# Substitutions in a minibinder against an ABM domain-containing protein

The target is an ABM domain-containing protein from Pseudomonadota.

Target sequence: MTAPITVIAQIKLAKGKTEKDLLTASDAFEVGFASKQPGILRRELVRKPDGTYLDVVKFRSANDMDVVIEKEKTSEICHAFFSVMDMTDEEFEVCQSLKTYE

Starting binder sequence: SDRAELEAKEAELVALLKAGREKEGKRLFKRILDRFKDASPDVQKHLMEVLIQARWLLRQYKLSQ

Predicted structure:
Amino acid sequence: MTAPITVIAQIKLAKGKTEKDLLTASDAFEVGFASKQPGILRRELVRKPDGTYLDVVKFRSANDMDVVIEKEKTSEICHAFFSVMDMTDEEFEVCQSLKTYE
Amino acid sequence: SDRAELEAKEAELVALLKAGREKEGKRLFKRILDRFKDASPDVQKHLMEVLIQARWLLRQYKLSQ
Repeated sequence: MTAPITVIAQIKLAKGKTEKDLLTASDAFEVGFASKQPGILRRELVRKPDGTYLDVVKFRSANDMDVVIEKEKTSEICHAFFSVMDMTDEEFEVCQSLKTYE
Repeated sequence: SDRAELEAKEAELVALLKAGREKEGKRLFKRILDRFKDASPDVQKHLMEVLIQARWLLRQYKLSQ
């Protein structure tokens, strides 16, 4: 597939972490990693009414997502970002990106 | 060693996820996290790499559906 995709990943805070911790880690992740990936077109971090979070990431293509994930494996910045999350119950949706309006 | 045990469990996890056995894979991953929560920093770094690989396999499975 060469079309853009949007991945909607549920985030739950790791034990003892706060929203401030998540926002600080997300800022560091954006500056040090995500903004440098041509395959990441857009990120939006949102809080749901139930107090959990969604990370909404538009990738240029499925292949570009694979490239990003491979780079994440060896990135200490990415590891730090993931460490503020409870990763034991990973939930996400992988969607085709039909229209984006700015 | 902890590293060797983690590598063996990683192989089992990868096999489950490649076979599309998502629930079994998630259960195994939870057991892996619990087993190695107090392991050395080197082992915990490898555990994070295993997590990232598992997320990639789950996303590939979802794309193929």

Every structure and every change in binding described here is predicted, not measured.

1. Under M48A, predicted binding to the target is worse. M48, on the binder's third helix, lies against the target's H79 and F82, and alanine is probably too short to reach those rings. The variant cannot be placed on the target with confidence, so its contacts are unknown. The starting design remains the current lead.

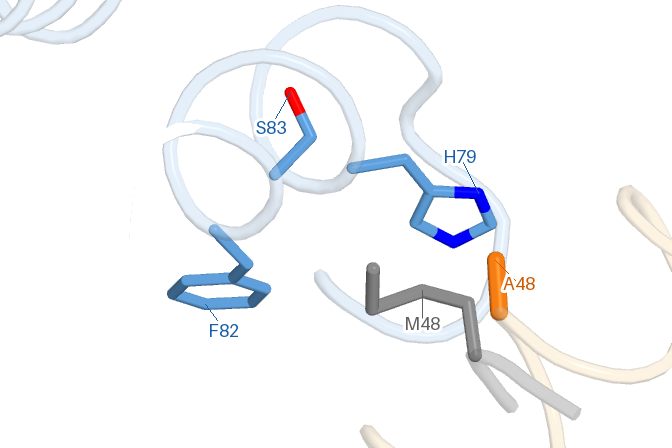
M48A beside target H79, F82 and S83, with the old side chain in gray, the new one in orange and the target's residues in blue. Here and below, any dashes link polar atoms that lie close in one sampled model; some don't hold up in repeat predictions, and the text doesn't count them.

2. The R59F variant is predicted to be a far better binder than the current lead. The arginine, also on helix 3, holds a charged side chain against the target's nonpolar M65, F92 and V94. Phenylalanine keeps those partners and adds V7 and I69. Filling this hydrophobic patch appears to outweigh the loss of hydrogen bonds from binder K26 and Q60. R59F is carried forward.

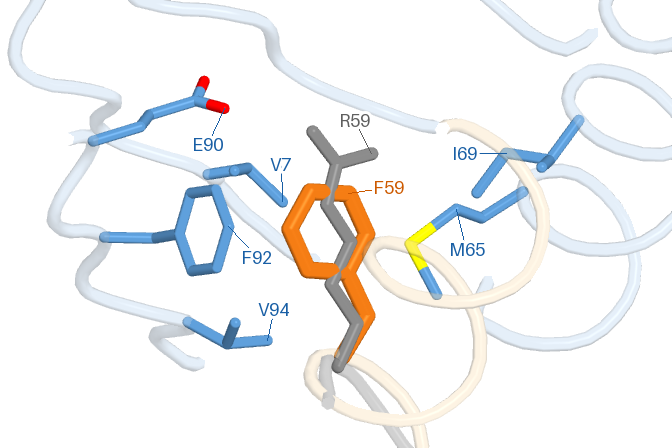
R59F among target V7, M65, I69, F92 and V94.

3. When introduced into this binder, E49D greatly impairs modelled binding. E49, on helix 3, only grazes the target's K73 and H79, and the variant has no reliable placement, so the contacts do not explain so large a loss. Aspartate keeps the charge but is shorter and a poorer helix former, which may contribute.

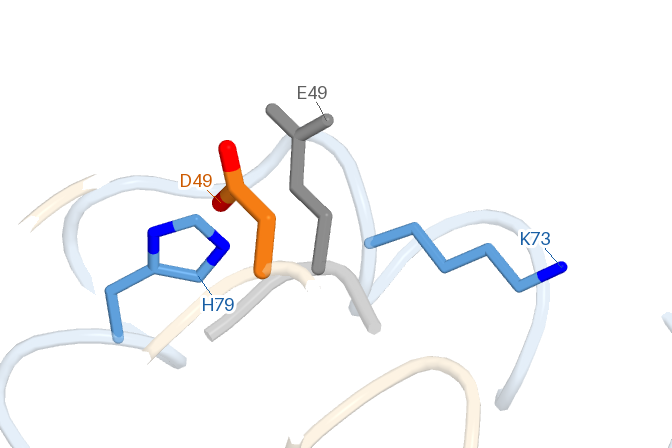
E49D with target K73 and H79.

4. On this prediction, L33F would make binding stronger. The leucine, on helix 2, touches M87 and T88 in a target loop, whereas phenylalanine touches only T88. The benefit may come partly through its neighbours: binder F29 now meets T88 and binder M48 meets M87, although binder R55 leaves M87. L33F joins the current lead.

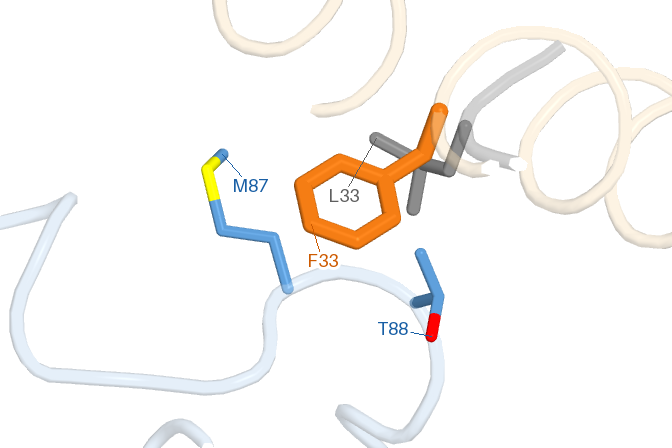
L33F next to target M87 and T88.

5. With W56Y, computed binding is worse. W56, on helix 3, hydrogen-bonds to target D66 and lies along D66, I69, E70 and K73 on a target helix. Tyrosine keeps the hydrogen bond and the packing against D66 and I69, but gives up E70 and K73, while binder L63 loses target I5. It seems to offer nothing in exchange, and W56 stays.

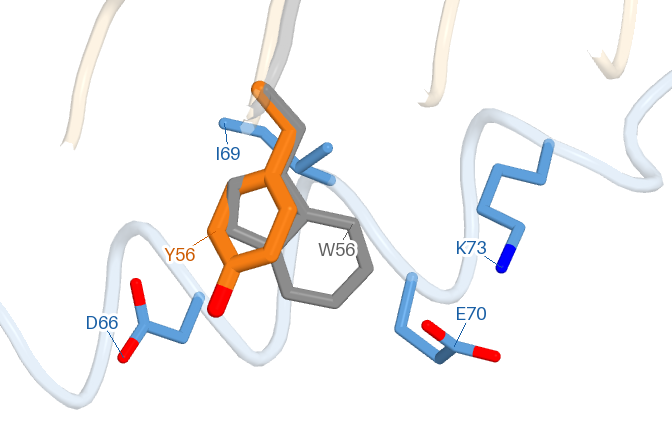
W56Y alongside target D66, I69, E70 and K73.

6. The Q60L variant is modelled as about as good a binder as the current lead. Here the helix 3 glutamine only brushes target D66, and leucine makes similarly glancing contact with M65 and D66. Probably too little of either side chain is buried for added hydrophobicity to pay. Q60 is retained.

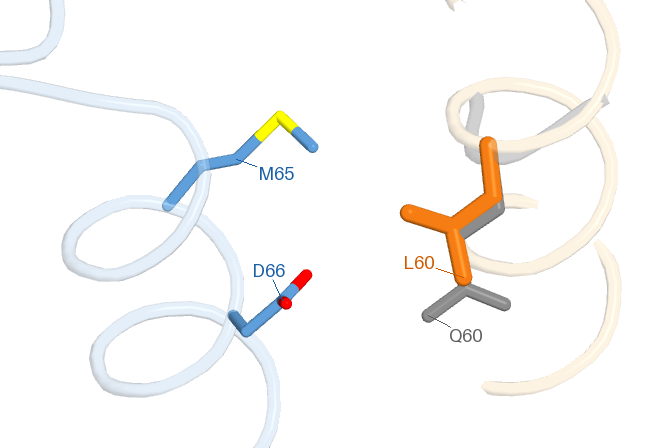
Q60L near target M65 and D66.

7. Introducing F33H has essentially no effect on predicted binding. Histidine rests against target T88 just as phenylalanine does, which suggests that a smaller, more polar ring can do the same job on this loop. The current lead keeps F33.

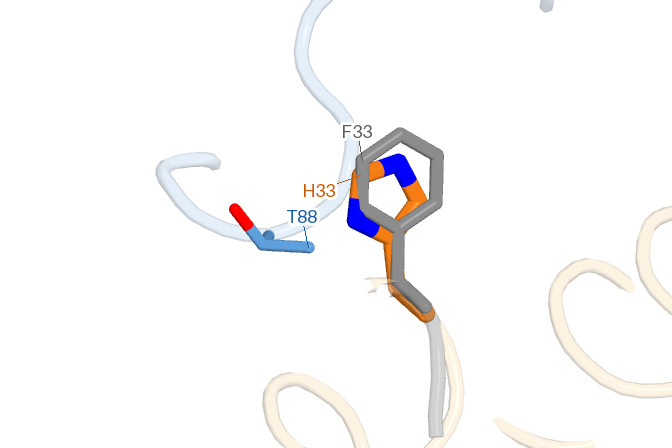
F33H with target T88.

8. L51Y is expected to make binding stronger. The leucine, on helix 3, contacts only target M87. Tyrosine extends that packing to F82 and E90 and hydrogen-bonds to E90, so a ring with a polar tip seems well matched to a spot where nonpolar surface meets an acid. Binder K26 also regains its hydrogen bond to the E90 backbone. The gain comes even though binder R55 loses its salt bridge to E90 and binder E22 approaches the like-charged target E91. L51Y is carried forward.

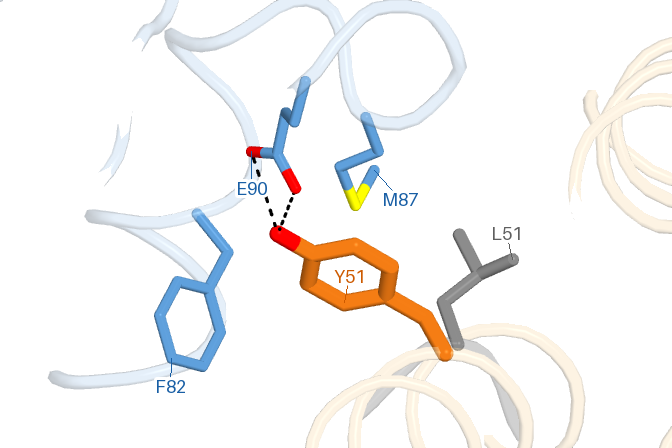
L51Y among target F82, M87 and E90.

9. Under F33L, which restores the starting residue, predicted binding is worse. Leucine touches target M87 and T88, as phenylalanine now does, but binder F29 loses T88, the contact it gained when the ring went in. Other contacts shift too, including loss of a hydrogen bond from binder Q60 to target D66. The ring may help seat F29 against the loop, and F33 stays.

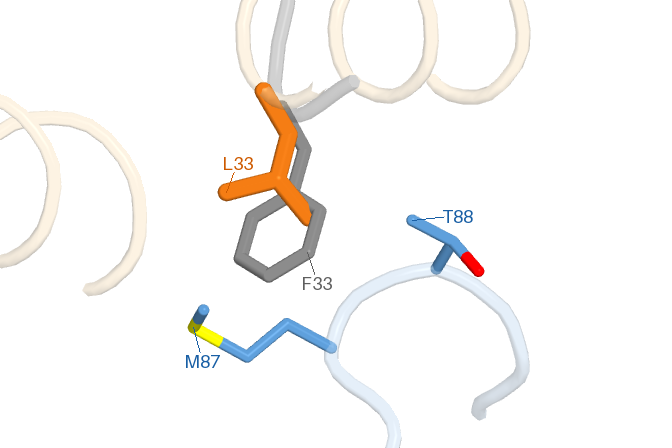
F33L beside target M87 and T88.

10. The R55F variant is computed to be a far worse binder than the current lead. R55, on helix 3, lies against target F82 and F92. Phenylalanine keeps F92 but leaves F82 for M65 and I69, and binder L63 loses target I5. Binder F59 already covers M65 and I69, so the new ring may crowd it, and removing a positive charge near target E90 could add to the cost. R55 is kept.

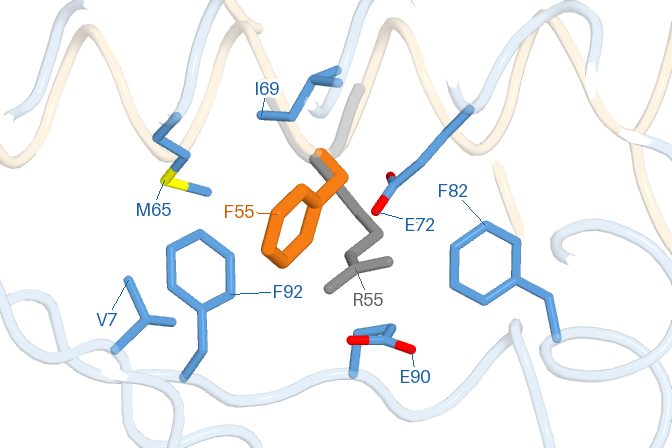
R55F with target M65, I69, F82, E90 and F92.

11. Placed in this binder, F33Y leaves modelled binding about the same. Tyrosine makes the same contacts with target M87 and T88, and nothing changes elsewhere, so the hydroxyl appears to be tolerated without finding a use. The substitution is not carried forward.

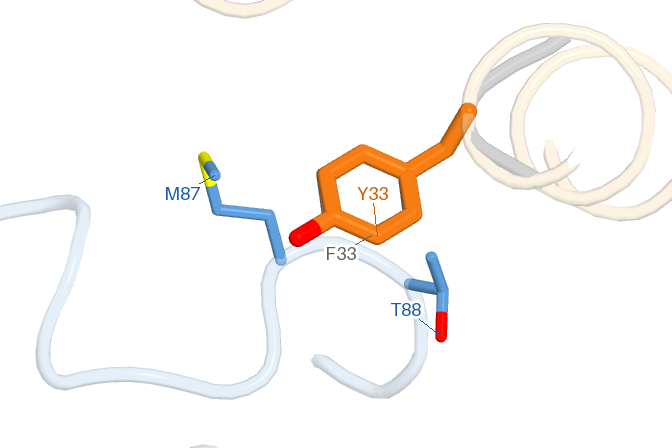
F33Y next to target M87 and T88.

12. On this prediction, I52Y would make binding much weaker. I52, on helix 3, fits among target E72, K73 and F82, and tyrosine trades E72 for H79. Around it, binder M48 loses F82, binder F29 loses target M87, and binder Q53 loses its hydrogen bond to K73. The ring is probably too bulky for this slot, and new salt bridges from binder R55 to target E72 and E90 do not make up the loss. I52 stays.

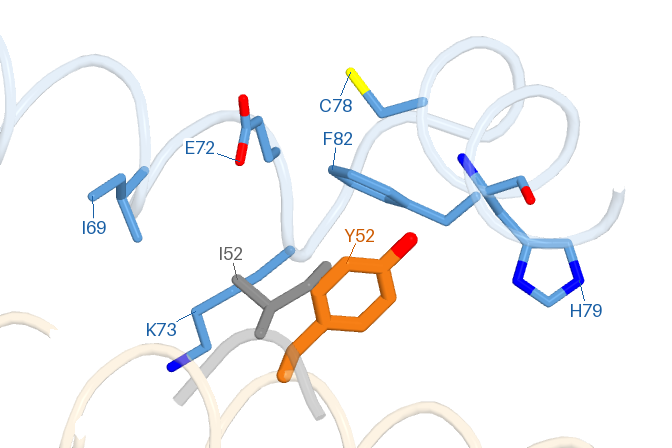
I52Y among target E72, K73, H79 and F82.

13. With F33I, computed binding is worse. Isoleucine still reaches target M87 and T88, but binder F29 comes away from T88, as it does with leucine. Both aliphatic residues fall short while histidine and tyrosine hold level, which points to a flat ring mattering more than hydrophobicity alone. The current lead is unchanged.

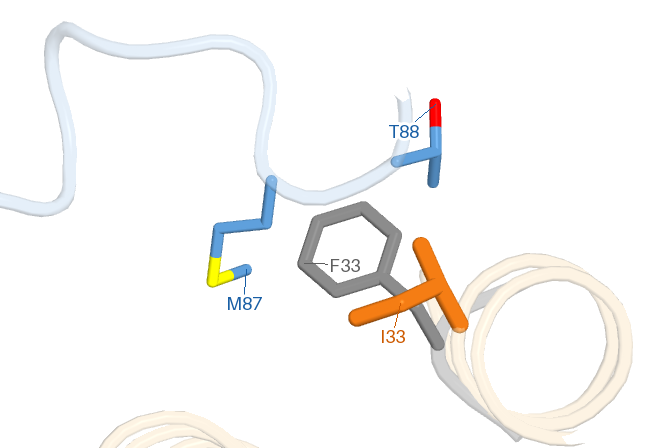
F33I beside target M87 and T88.

14. The W56K variant is predicted to bind about as well as the current lead. Lysine keeps tryptophan's packing against target D66 and I69 and swaps the D66 hydrogen bond for a salt bridge to E70, though it sits close to the positive K73. Binder I52, Q53 and Q60 also gain packing along that target helix. These gains may supply the compensation that tyrosine lacks. W56 is retained.

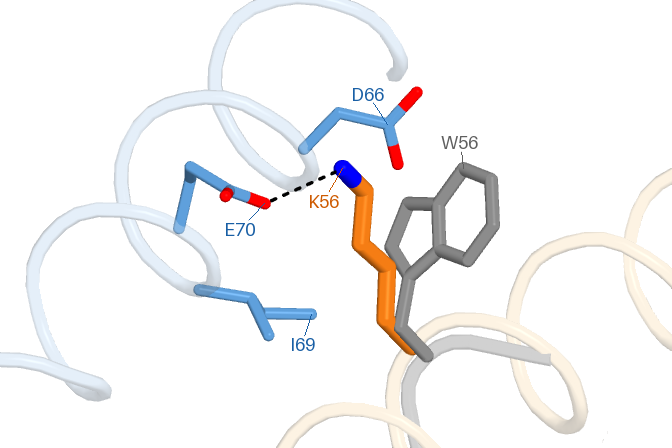
W56K alongside target D66, I69 and E70.

15. When introduced, L58G has little or no effect on predicted binding. L58, on helix 3, leans on target F92, whereas glycine makes no lasting contact. Binder R55, F59 and K62 also cover F92, and new salt bridges from binder K26 to target D89 and binder R55 to target E90 may offset the loss. The current lead keeps L58.

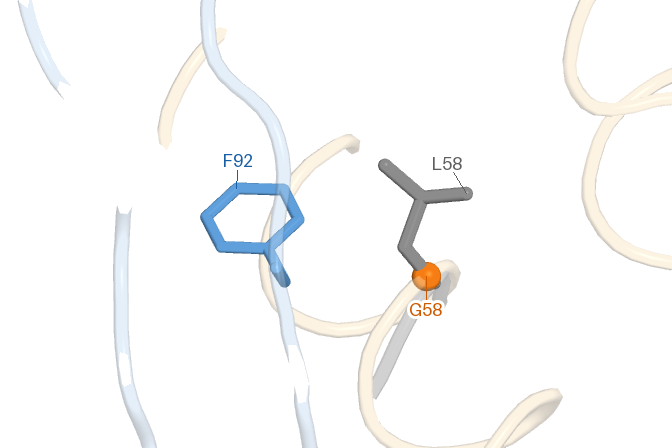
L58G with target F92.

16. L63Y is expected to make binding weaker. L63, near the end of helix 3, sits against the target strand residues I5 and V94, and tyrosine keeps both and adds A62. Binder R55 loses target F92 but gains a salt bridge to E90, and binder W56 picks up target E70 and K73. The larger ring may nudge the helix, but the contacts give no clear explanation. L63 stays.

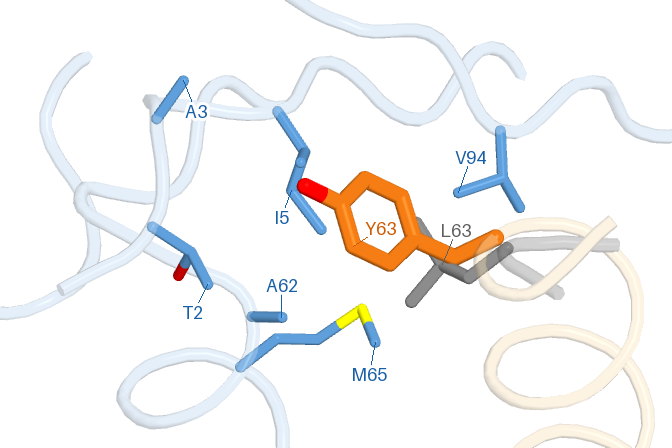
L63Y near target I5, A62, M65 and V94.

The best design overall is variant 8, which carries L33F, L51Y and R59F and is predicted to bind far better than the starting design. Its interface is modelled with confidence.

Final binder sequence: SDRAELEAKEAELVALLKAGREKEGKRLFKRIFDRFKDASPDVQKHLMEVYIQARWLLFQYKLSQ

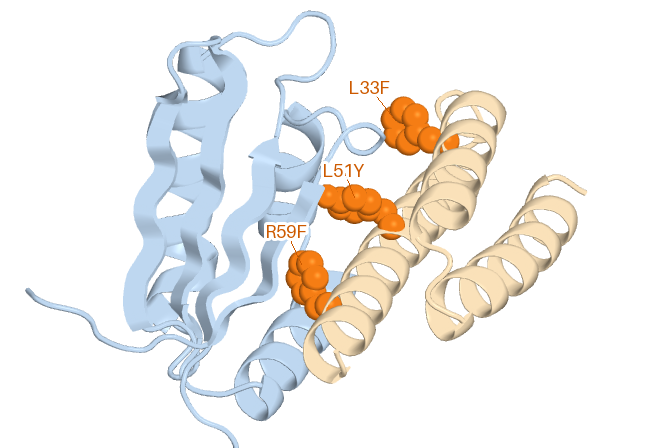
The final complex, with the target in pale blue, the binder in pale orange and the side chains that differ from the start as orange spheres.

The predictions favor a binder whose third helix carries most of the interface, with its second helix resting on the target loop around M87 and T88. The largest predicted gain comes from phenylalanine at binder position 59, in the hydrophobic patch formed by target V7, M65, I69, F92 and V94. Tyrosine is favored at 51, where it can both pack and hydrogen-bond to target E90, and a ring at 33, whether phenylalanine, tyrosine or histidine. Among the binder residues tried, the predictions also favor keeping the long M48, the acidic E49, the positive R55 and the aliphatic I52 and L63. Position 56 accepts tryptophan or lysine, while 58 tolerates glycine and 60 leucine.

They disfavor shortening the side chain at 48 or 49, placing leucine or isoleucine at 33, and adding rings indiscriminately: tyrosine at 56 or 63 weakens predicted binding, and tyrosine at 52 or phenylalanine at 55 weakens it greatly.